# Reading a nanobody interface on an NmrA-like protein

The surface this nanobody covers combines a helical stretch, rich in small and nonpolar side chains, with neighboring loops and strands bearing aromatic and charged residues. It belongs to an NmrA-like family protein from the Rhizobium/Agrobacterium group, possibly one domain of it. Nothing here was tested at the bench: all structures and binding effects are computed.

Target: MTTTIIRPMIFMEMLLRPGFGLDEGRLVSLIRPDHSIQLIAVEDIGRFVAAVLADKSRFGGATLKIASDRLTGRELEVLLSEASGRPIRYERFPDGVLAANADLAHMAESLEGGPLAEQVDLELMREINPDLLTFRSWLAGSGGRSLDAALSASAS

Starting nanobody: QVQLVESGGGLVQAGGSLRLSCAASGFTSSITLMAWYRQAPGKEREWVAAISSDGGRTRYADSVKGRFTISRDNAKNTVYLQMNSLKPEDTAVYYCNVMQKEDDMPTGYYWGQGTQVTVSA

Predicted starting complex, target first:
Amino acid sequence: MTTTIIRPMIFMEMLLRPGFGLDEGRLVSLIRPDHSIQLIAVEDIGRFVAAVLADKSRFGGATLKIASDRLTGRELEVLLSEASGRPIRYERFPDGVLAANADLAHMAESLEGGPLAEQVDLELMREINPDLLTFRSWLAGSGGRSLDAALSASAS
Amino acid sequence: QVQLVESGGGLVQAGGSLRLSCAASGFTSSITLMAWYRQAPGKEREWVAAISSDGGRTRYADSVKGRFTISRDNAKNTVYLQMNSLKPEDTAVYYCNVMQKEDDMPTGYYWGQGTQVTVSA
């Protein structure tokens, strides 16, 4: 088998999209605050691809789910507050909002218990990509610029 | 450019009625959810009512059930909140909230500027 499939988990950049409350000091989400979210920076994908191509005997024919960090919404709010210097609160949609919209409820269930919730071996991820970006280290670099942009982009 | 314009707020005596409107424009894909929230002085913003994209499902906070009715007109991308039997504790700024969706993914989550509702004893 000569084909390797690389499946990224949730992109760190998706957490910082405008319109989900960052400009109001909130991160509004479908996922419960105590559930873990597995994250990867987009810039890490190239590093994982290069490592896989460099060791085809190890990775040939495999499906490899990749992530660089695993954090709860509560941990995210601490890291975002530290990085921005402003209080940022992680909030889930109200139960009544989810109950009114079956598509949102289904997405929430899928994110909490579906393929993106299957735990990735983070020690293996560090072995494959020694330079991987945790969410904290990503925020200290290019992620910080993305966060500044999200905080400055008023809800339109 | 996405815009939400709330209207219909004002001063009303207890037991009276108001109808709030929120007109949504500038969206590039369908609006999947519309909701009303409110924030009273010194309190956290709280959810009031929500309605599905087709209008077929509605949900209400316990404090407003039986008194408030949410509805929408999809041709106008407008949501309404009919508020009957108003009480002084309903005094708040009322905010419209919409979610835009494309291909089963949320693409935007937007707030209006709010409209003041004041219920006098």
């Amino acid at each position: 088998m000569t084909t390797t499939i690389i499946r990224p988990m949730i992109f760190m950049e998706m957490l910082l999209r405008p319109g989900f409350g960052l400009d109001e000091g909130r991160l509004v989400s479908l996922i419960r605050p105590d559930h873990s979210i597995q994250l990867i920076a987009v810039e890490d994908i190239g590093r994982f691809v290069a490592a896989v191509l460099a060791d085809k005997s190890r990775f040939g024919g495999a499906t490899l789910k990749i992530a660089s960090d695993r954090l709860t919404g509560r941990e995210l709010e601490v890291l975002l507050s530290e990085a921005s210097g402003r209080p940022i609160r992680y909030e889930r949609f109200p139960d009544g909002v989810l109950a009114a919209n079956a598509d949102l409820a289904h997405m929430a269930e899928s994110l909490e218990g579906g393929p993106l919730a299957e735990q990735v071996d983070l020690e293996l991820m560090r072995e494959i990509n020694p330079d991987l970006l945790t969410f904290r280290s990503w925020l200290a670099g290019s992620g910080g610029r993305s966060l500044d942009a999200a905080l400055s982009a008023s809800a339109s | 450019q996405v815009q939400l314009v709330e209207s219909g707020g004002g001063l009303v005596q207890a037991g009276g009625s108001l109808r709030l409107s929120c007109a949504a424009s500038g969206f590039t894909s369908s609006i999947t959810l519309m909701a009303w929230y409110r924030q009273a002085p010194g309190k956290e913003r709280e959810w009031v009512a929500a309605i599905s994209s087709d209008g077929g499902r509605t949900r209400y906070a316990d404090s407003v059930k039986g008194r408030f009715t949410i509805s929408r007109d999809n041709a106008k991308n407008t949501v309404y909140l009919q508020m009957n039997s108003l009480k002084p504790e309903d005094t708040a700024v009322y905010y419209c909230n919409v979610m835009q969706k494309e291909d089963d993914m949320p693409t935007g989550y937007y707030w209006g500027q709010g409209t003041q509702v004041t219920v006098s004893a």

Numbering runs sequentially along each chain rather than following an antibody scheme. Mutations are always in the nanobody, and target residues are identified as such. Each variant is built on and compared with the running best, initially the starting nanobody.

## The CDR loops along the helical stretch and aromatic patch

Variant 1, p.Thr32Ile in CDR1 with p.Gly108Arg in CDR3, is predicted to destabilize the complex. Thr32 hydrogen-bonds to target Asn101, which an isoleucine side chain cannot do, while Gly108 grazes target Phe20, where arginine may be too bulky. The variant has no reliable pose, so both explanations are inferences.

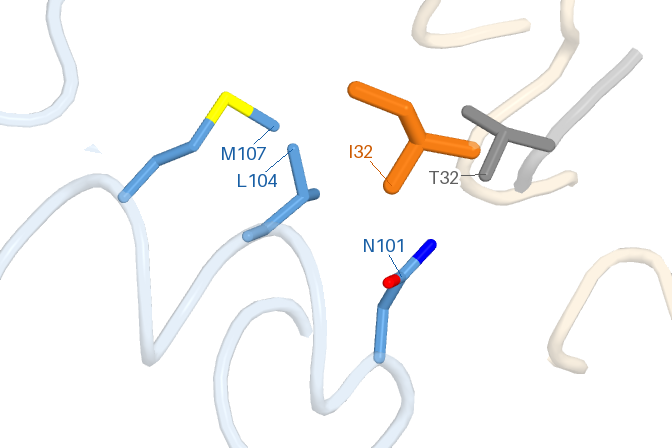
The p.Thr32Ile mutation overlaid on the earlier pose near target Asn101, Leu104 and Met107, with the old side chain gray, the new one orange and target residues blue. Dashes in these pictures mark polar contacts in a single prediction; the description keeps to bonds found in a majority of the models.

Variant 2 pairs p.Ser52Arg in CDR2 with p.Tyr109Arg in CDR3, and destabilization is predicted. Ser52 only brushes target Ala100, but Tyr109 rests against target Gly19, Phe20, Val28 and Phe93. This aromatic patch probably suits a ring better than a charge, although the new contacts cannot be placed.

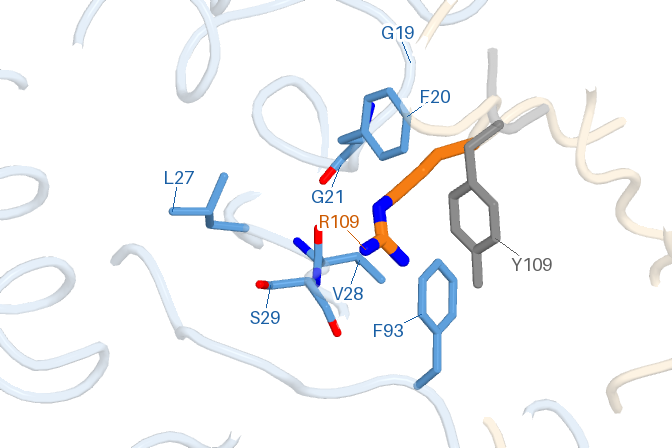
The p.Tyr109Arg mutation overlaid on the earlier pose beside target Phe20, Val28 and Phe93.

Together, p.Thr32Ala and p.Leu33Phe in CDR1 are predicted to destabilize the complex greatly. Alanine lacks the hydroxyl that Thr32 offers target Asn101, and phenylalanine may crowd the spot where Leu33 meets target Val97. No dependable arrangement emerges to check either idea.

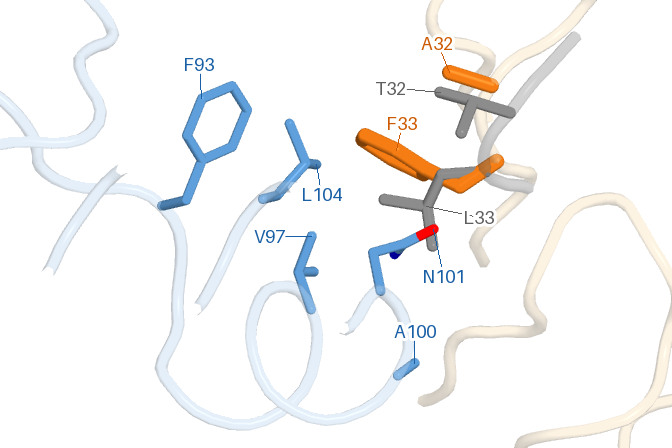
The p.Leu33Phe and p.Thr32Ala mutations near target Val97, Asn101 and Leu104.

The CDR3 pair p.Asp104Glu and p.Tyr109Glu gives a complex predicted to be less stable. Asp104 lies near the like-charged target Asp103, and glutamate keeps that charge. Glu109 would bring another carboxylate to the aromatic patch, though its placement is uncertain.

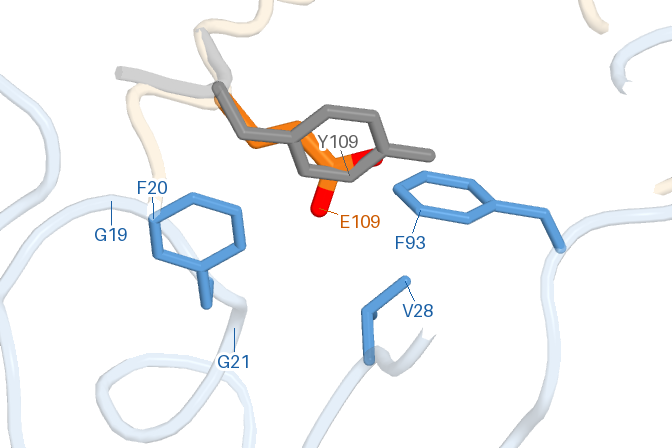
The p.Tyr109Glu mutation overlaid on the earlier pose beside target Phe20, Val28 and Phe93.

Variant 5, p.Ser52Leu with p.Tyr109Phe, is predicted to be strongly destabilizing. Leucine adds nonpolar bulk beside target Ala100, while phenylalanine removes only the hydroxyl from Tyr109. With no trustworthy pose, the contacts do not explain so large a loss.

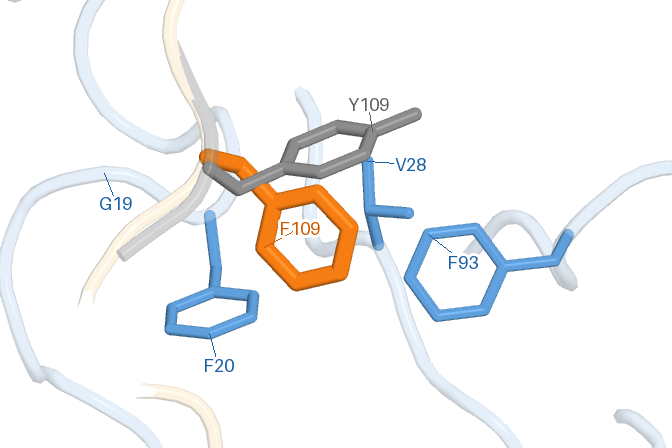
The p.Tyr109Phe mutation overlaid on the earlier pose near target Gly19, Phe20 and Phe93.

A large destabilization is also predicted for p.Arg57Leu in CDR2 with p.Tyr109Val. Arg57 lies against target Ala100, and Tyr109 spans the aromatic patch. Both replacements are shorter and may fail to reach their partners, but the geometry is unresolved.

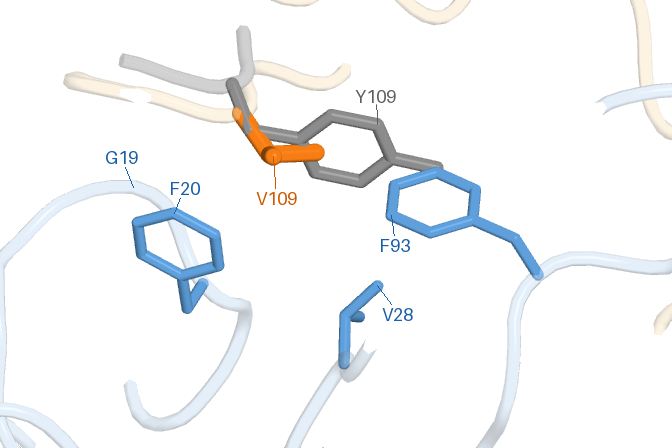
The p.Tyr109Val mutation beside target Phe20, Val28 and Phe93.

Variant 7 combines p.Ser52Arg with p.Tyr109Gly and is predicted to destabilize the complex. Arginine again replaces the small serine near target Ala100, and glycine leaves no side chain to cover target Phe20 and Phe93. Lost packing is plausible, though no convincing pose shows it.

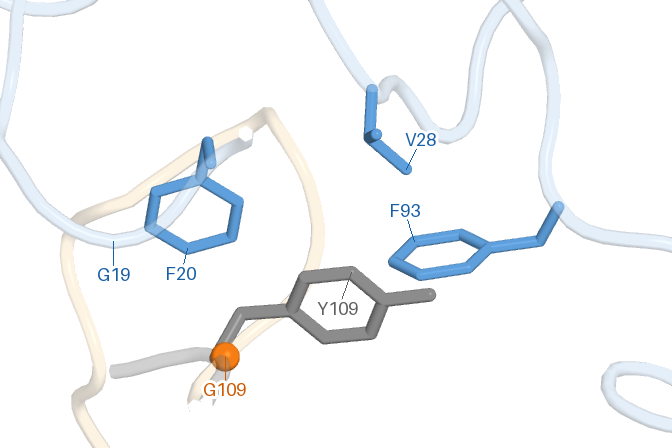
The p.Tyr109Gly mutation overlaid on the earlier pose near target Phe20, Val28 and Phe93.

With p.Leu33Phe and p.Asp104Glu, predicted stability falls sharply. The nanobody keeps a negative charge at the position near target Asp103 and cannot be positioned reliably. Both variants carrying Phe33 fare badly, hinting that a ring fits poorly by target Val97, although neither isolates it.

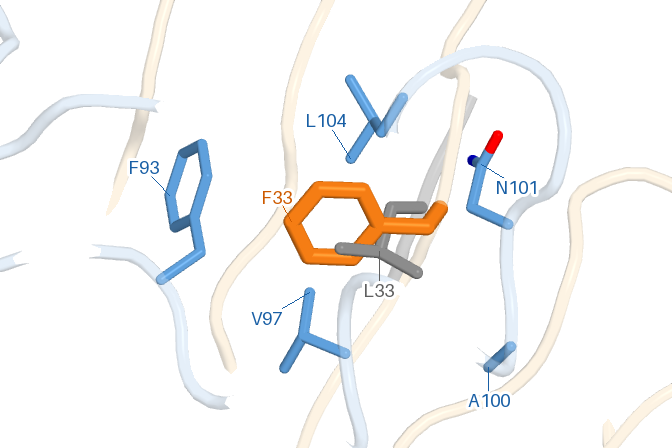
The p.Leu33Phe mutation among target Val97, Ala100, Asn101 and Leu104.

Variant 9, p.Thr32His with p.Ser52Val, is predicted to destabilize the complex markedly. Two small hydroxyl-bearing residues, near target Asn101 and Ala100 respectively, give way to a ring and a branched hydrocarbon. Crowding or lost hydrogen bonding could be responsible, but the pose is too uncertain to say.

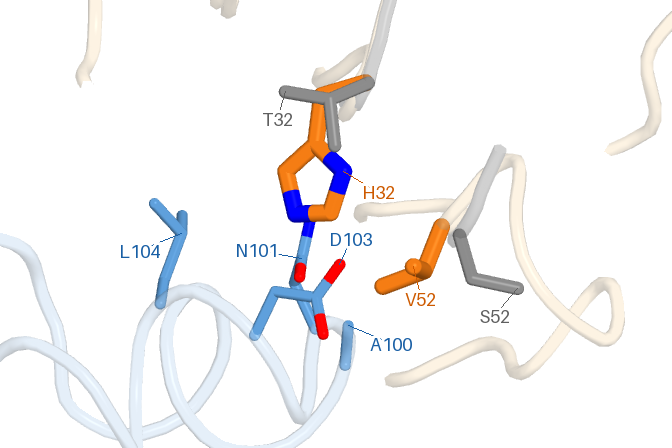
The p.Thr32His and p.Ser52Val mutations overlaid on the earlier pose near target Ala100 and Asn101.

## Around target Asn101, Asp103 and Leu104

Variant 10, p.Leu33Ile with p.Asp103Arg in CDR3, is predicted to stabilize the complex and becomes the running best. Where Leu33 touched target Val97, Ile33 packs against target Asn101 and Leu104. The nanobody's Asp103 had no steady partner, and Arg103 only skims target Asp103, so any benefit may come from making the loop less negative.

Nearby, Lys101 gains packing with target Asn101 and Leu104, and Asp104 reaches target Met107 while shedding its unfavorable charge pairing. Thr32 loses a hydrogen bond to target Asn101. The gain seems to reflect a local resettling that cannot be credited to either mutation alone.

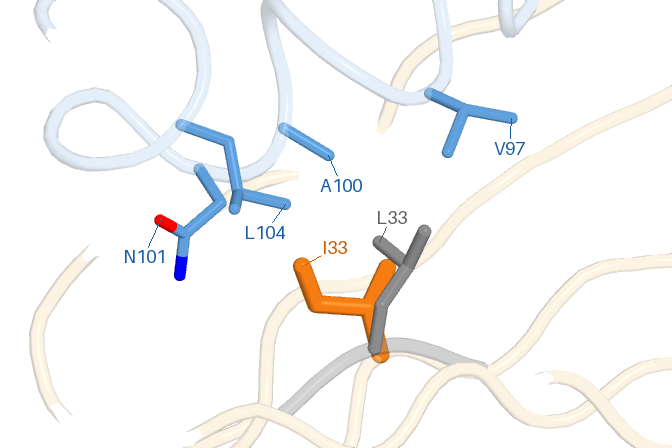
The p.Leu33Ile mutation beside target Val97, Asn101 and Leu104.

Introducing p.Ile33Lys and p.Tyr109Ser is predicted to destabilize the complex severely. Lysine puts a charge where Ile33 meets target Leu104, and serine is probably too small to cover target Phe20, Val28 and Phe93. No credible pose remains to confirm this.

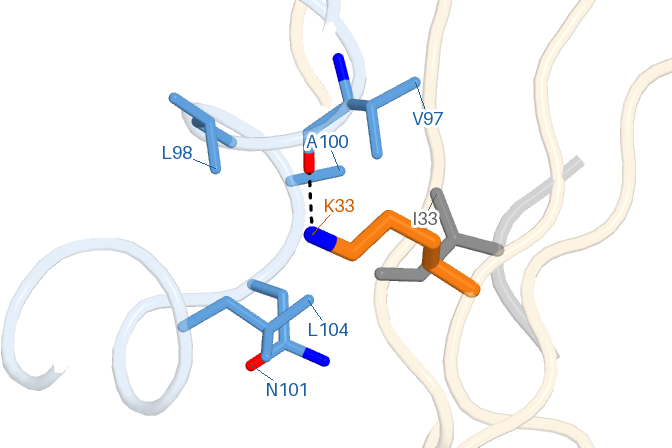
The p.Ile33Lys mutation near target Val97, Asn101 and Leu104.

For the CDR3 mutations p.Lys101Tyr and p.Asp104Gly, the prediction is a more stable complex, and both are carried forward. Tyr101 gives up lysine's salt bridge to target Asp103, but keeps the packing on target Asn101 and Leu104 and adds a hydrogen bond to that asparagine. Gly104 makes only glancing contact where aspartate pressed on target Asp103 and Met107, and Tyr109 slips off target Val28. The new hydrogen bond and the removal of an acid beside an acid may outweigh these losses.

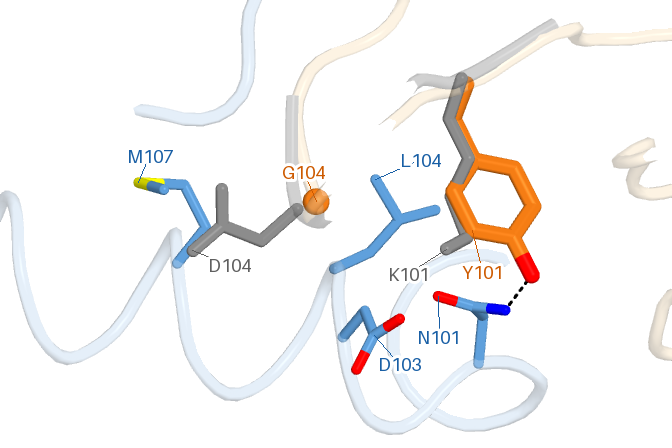
The p.Lys101Tyr and p.Asp104Gly mutations beside target Asn101, Asp103, Leu104 and Met107.

Variant 13 applies p.Tyr101Lys and p.Tyr109Phe, with destabilization predicted. Lys101 recovers the salt bridge to target Asp103 but loses tyrosine's hydrogen bond and packing with target Asn101. Phe109 still contacts target Phe20 and Phe93. The visible changes point to position 101, though the missing hydroxyl at 109 may also matter.

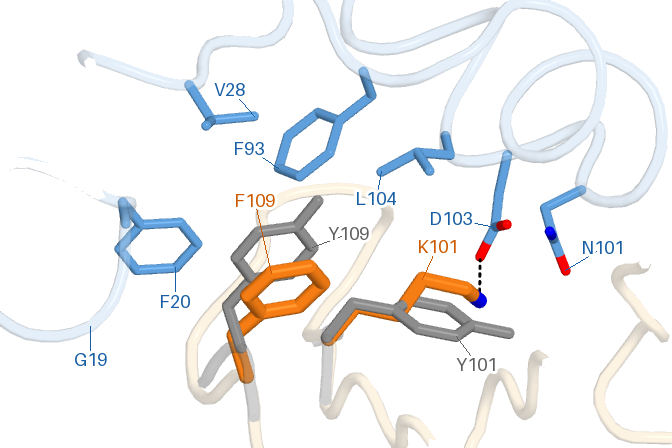
The p.Tyr109Phe and p.Tyr101Lys mutations with target Phe20, Phe93, Asn101 and Asp103.

## CDR2 and the CDR3 residues over the target loops

The CDR3 pair p.Met105Glu and p.Tyr109Trp leaves predicted stability essentially unchanged and is not kept. Glu105 trades methionine's packing on target Met107 for a salt bridge to target Arg17. Trp109 holds target Phe20 and Phe93 and also reaches target Val28. Both may be tolerated, or one may offset the other.

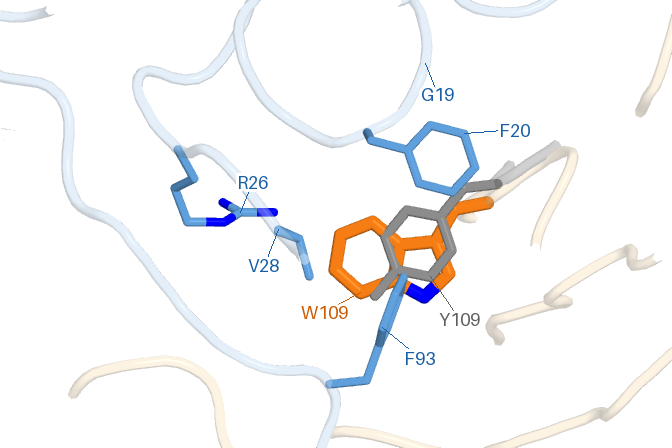
The p.Tyr109Trp mutation beside target Phe20, Val28 and Phe93.

Variant 15, p.Ile31Ser in CDR1 with p.Ser52Asn, is predicted to stabilize the complex and takes over as the running best. Position 31 has no steady target contact before or after. Whereas Ser52 hardly reached target Ala100, Asn52 packs against it and hydrogen-bonds to target Asn101. A compact amide seems to fit where arginine, leucine and valine may not, although Ser31 could contribute indirectly.

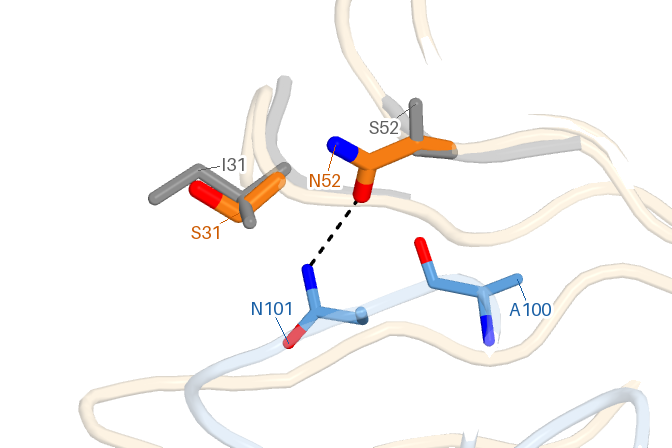
The p.Ser52Asn and p.Ile31Ser mutations with target Ala100 and Asn101.

In CDR3, p.Gly104Leu with p.Pro106Asn is predicted to destabilize the complex. Leu104 gains packing on target Asp103, Leu104 and Met107. However, Pro106 had a backbone hydrogen bond to target Arg17 and nestled against target Phe20, Leu30, Phe93 and Leu104. Of these, Asn106 keeps only Phe93, while bonding to the backbone of target Gly19.

The effects spread: Asn52 loses its hydrogen bond and Tyr101 its packing with target Asn101, and framework Glu44 loses a salt bridge to target Arg26. New contacts from Ile33 to target Val97 and from Trp111 to target Glu24 apparently do not compensate.

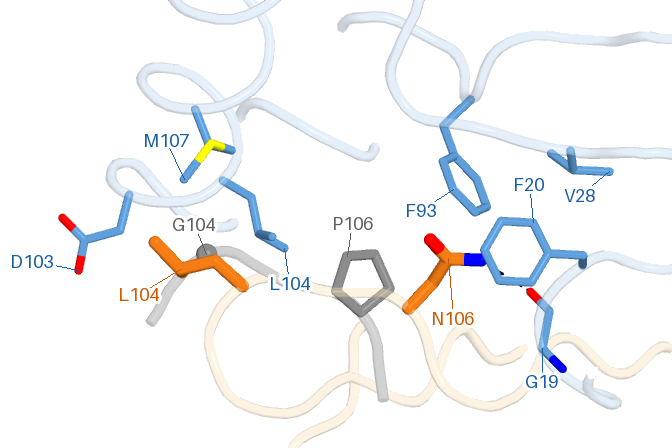
The p.Pro106Asn and p.Gly104Leu mutations near target Phe20, Phe93, Leu104 and Met107.

Variant 17, p.Pro106Met with p.Tyr109Phe, is predicted to destabilize the complex substantially. Met106 retains target Phe20 and Phe93 but loses target Arg17, Leu30 and Leu104, while Phe109 shifts from target Phe20 toward Val28. Met105 leaves target Leu30, and the Glu44 salt bridge and Asn52 hydrogen bond disappear again. Both proline replacements share those last losses, suggesting that its rigid ring helps seat the whole nanobody.

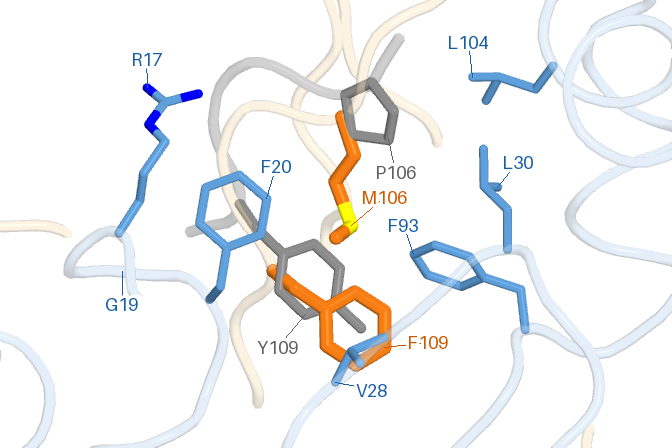
The p.Pro106Met and p.Tyr109Phe mutations among target Arg17, Phe20, Leu30 and Phe93.

## The whole interface

The best design overall is variant 15, carrying p.Ile31Ser, p.Leu33Ile, p.Ser52Asn, p.Lys101Tyr, p.Asp103Arg and p.Asp104Gly. Its complex is predicted to be far more stable than the starting one, with a confidently modelled interface.

Final nanobody: QVQLVESGGGLVQAGGSLRLSCAASGFTSSSTIMAWYRQAPGKEREWVAAINSDGGRTRYADSVKGRFTISRDNAKNTVYLQMNSLKPEDTAVYYCNVMQYERGMPTGYYWGQGTQVTVSA

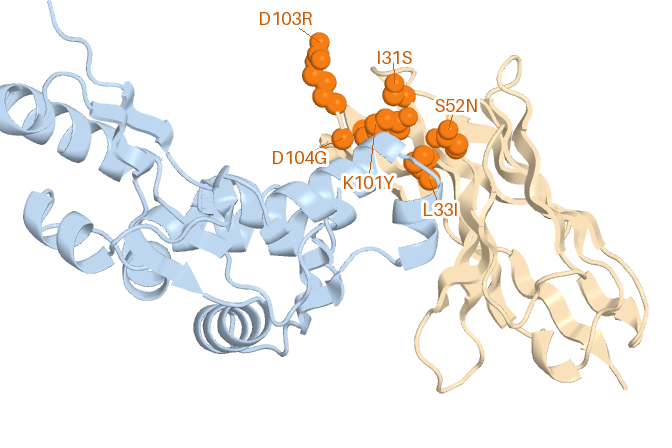
The whole final complex, with the target pale blue, the nanobody pale orange and side chains that differ from the start as orange spheres.

The predictions favor surrounding target Asn101 with an aliphatic Ile33 and neutral hydrogen-bonding partners, Asn52 and Tyr101. Near target Asp103, they favor a CDR3 without acids at 103 and 104. Over target Phe20 and Phe93, they favor proline at 106 and a large aromatic at 109, either tyrosine or possibly tryptophan.

Several supporting contacts were never varied. Tyr37, Trp47, Ala50 and Arg59 cover the target from Pro94 to Ala100, and Met99 packs on target Phe93 and Leu104. Glu44 pairs with target Arg26 and Arg89, and Arg45 with target Glu24.

The predictions argue against a ring or charge at 33, bulky or nonpolar replacements at 52, loss of Pro106, and small or charged residues at 109. Even phenylalanine at 109 appears only in losing variants. Because every mutation came with a partner, these preferences remain inferences.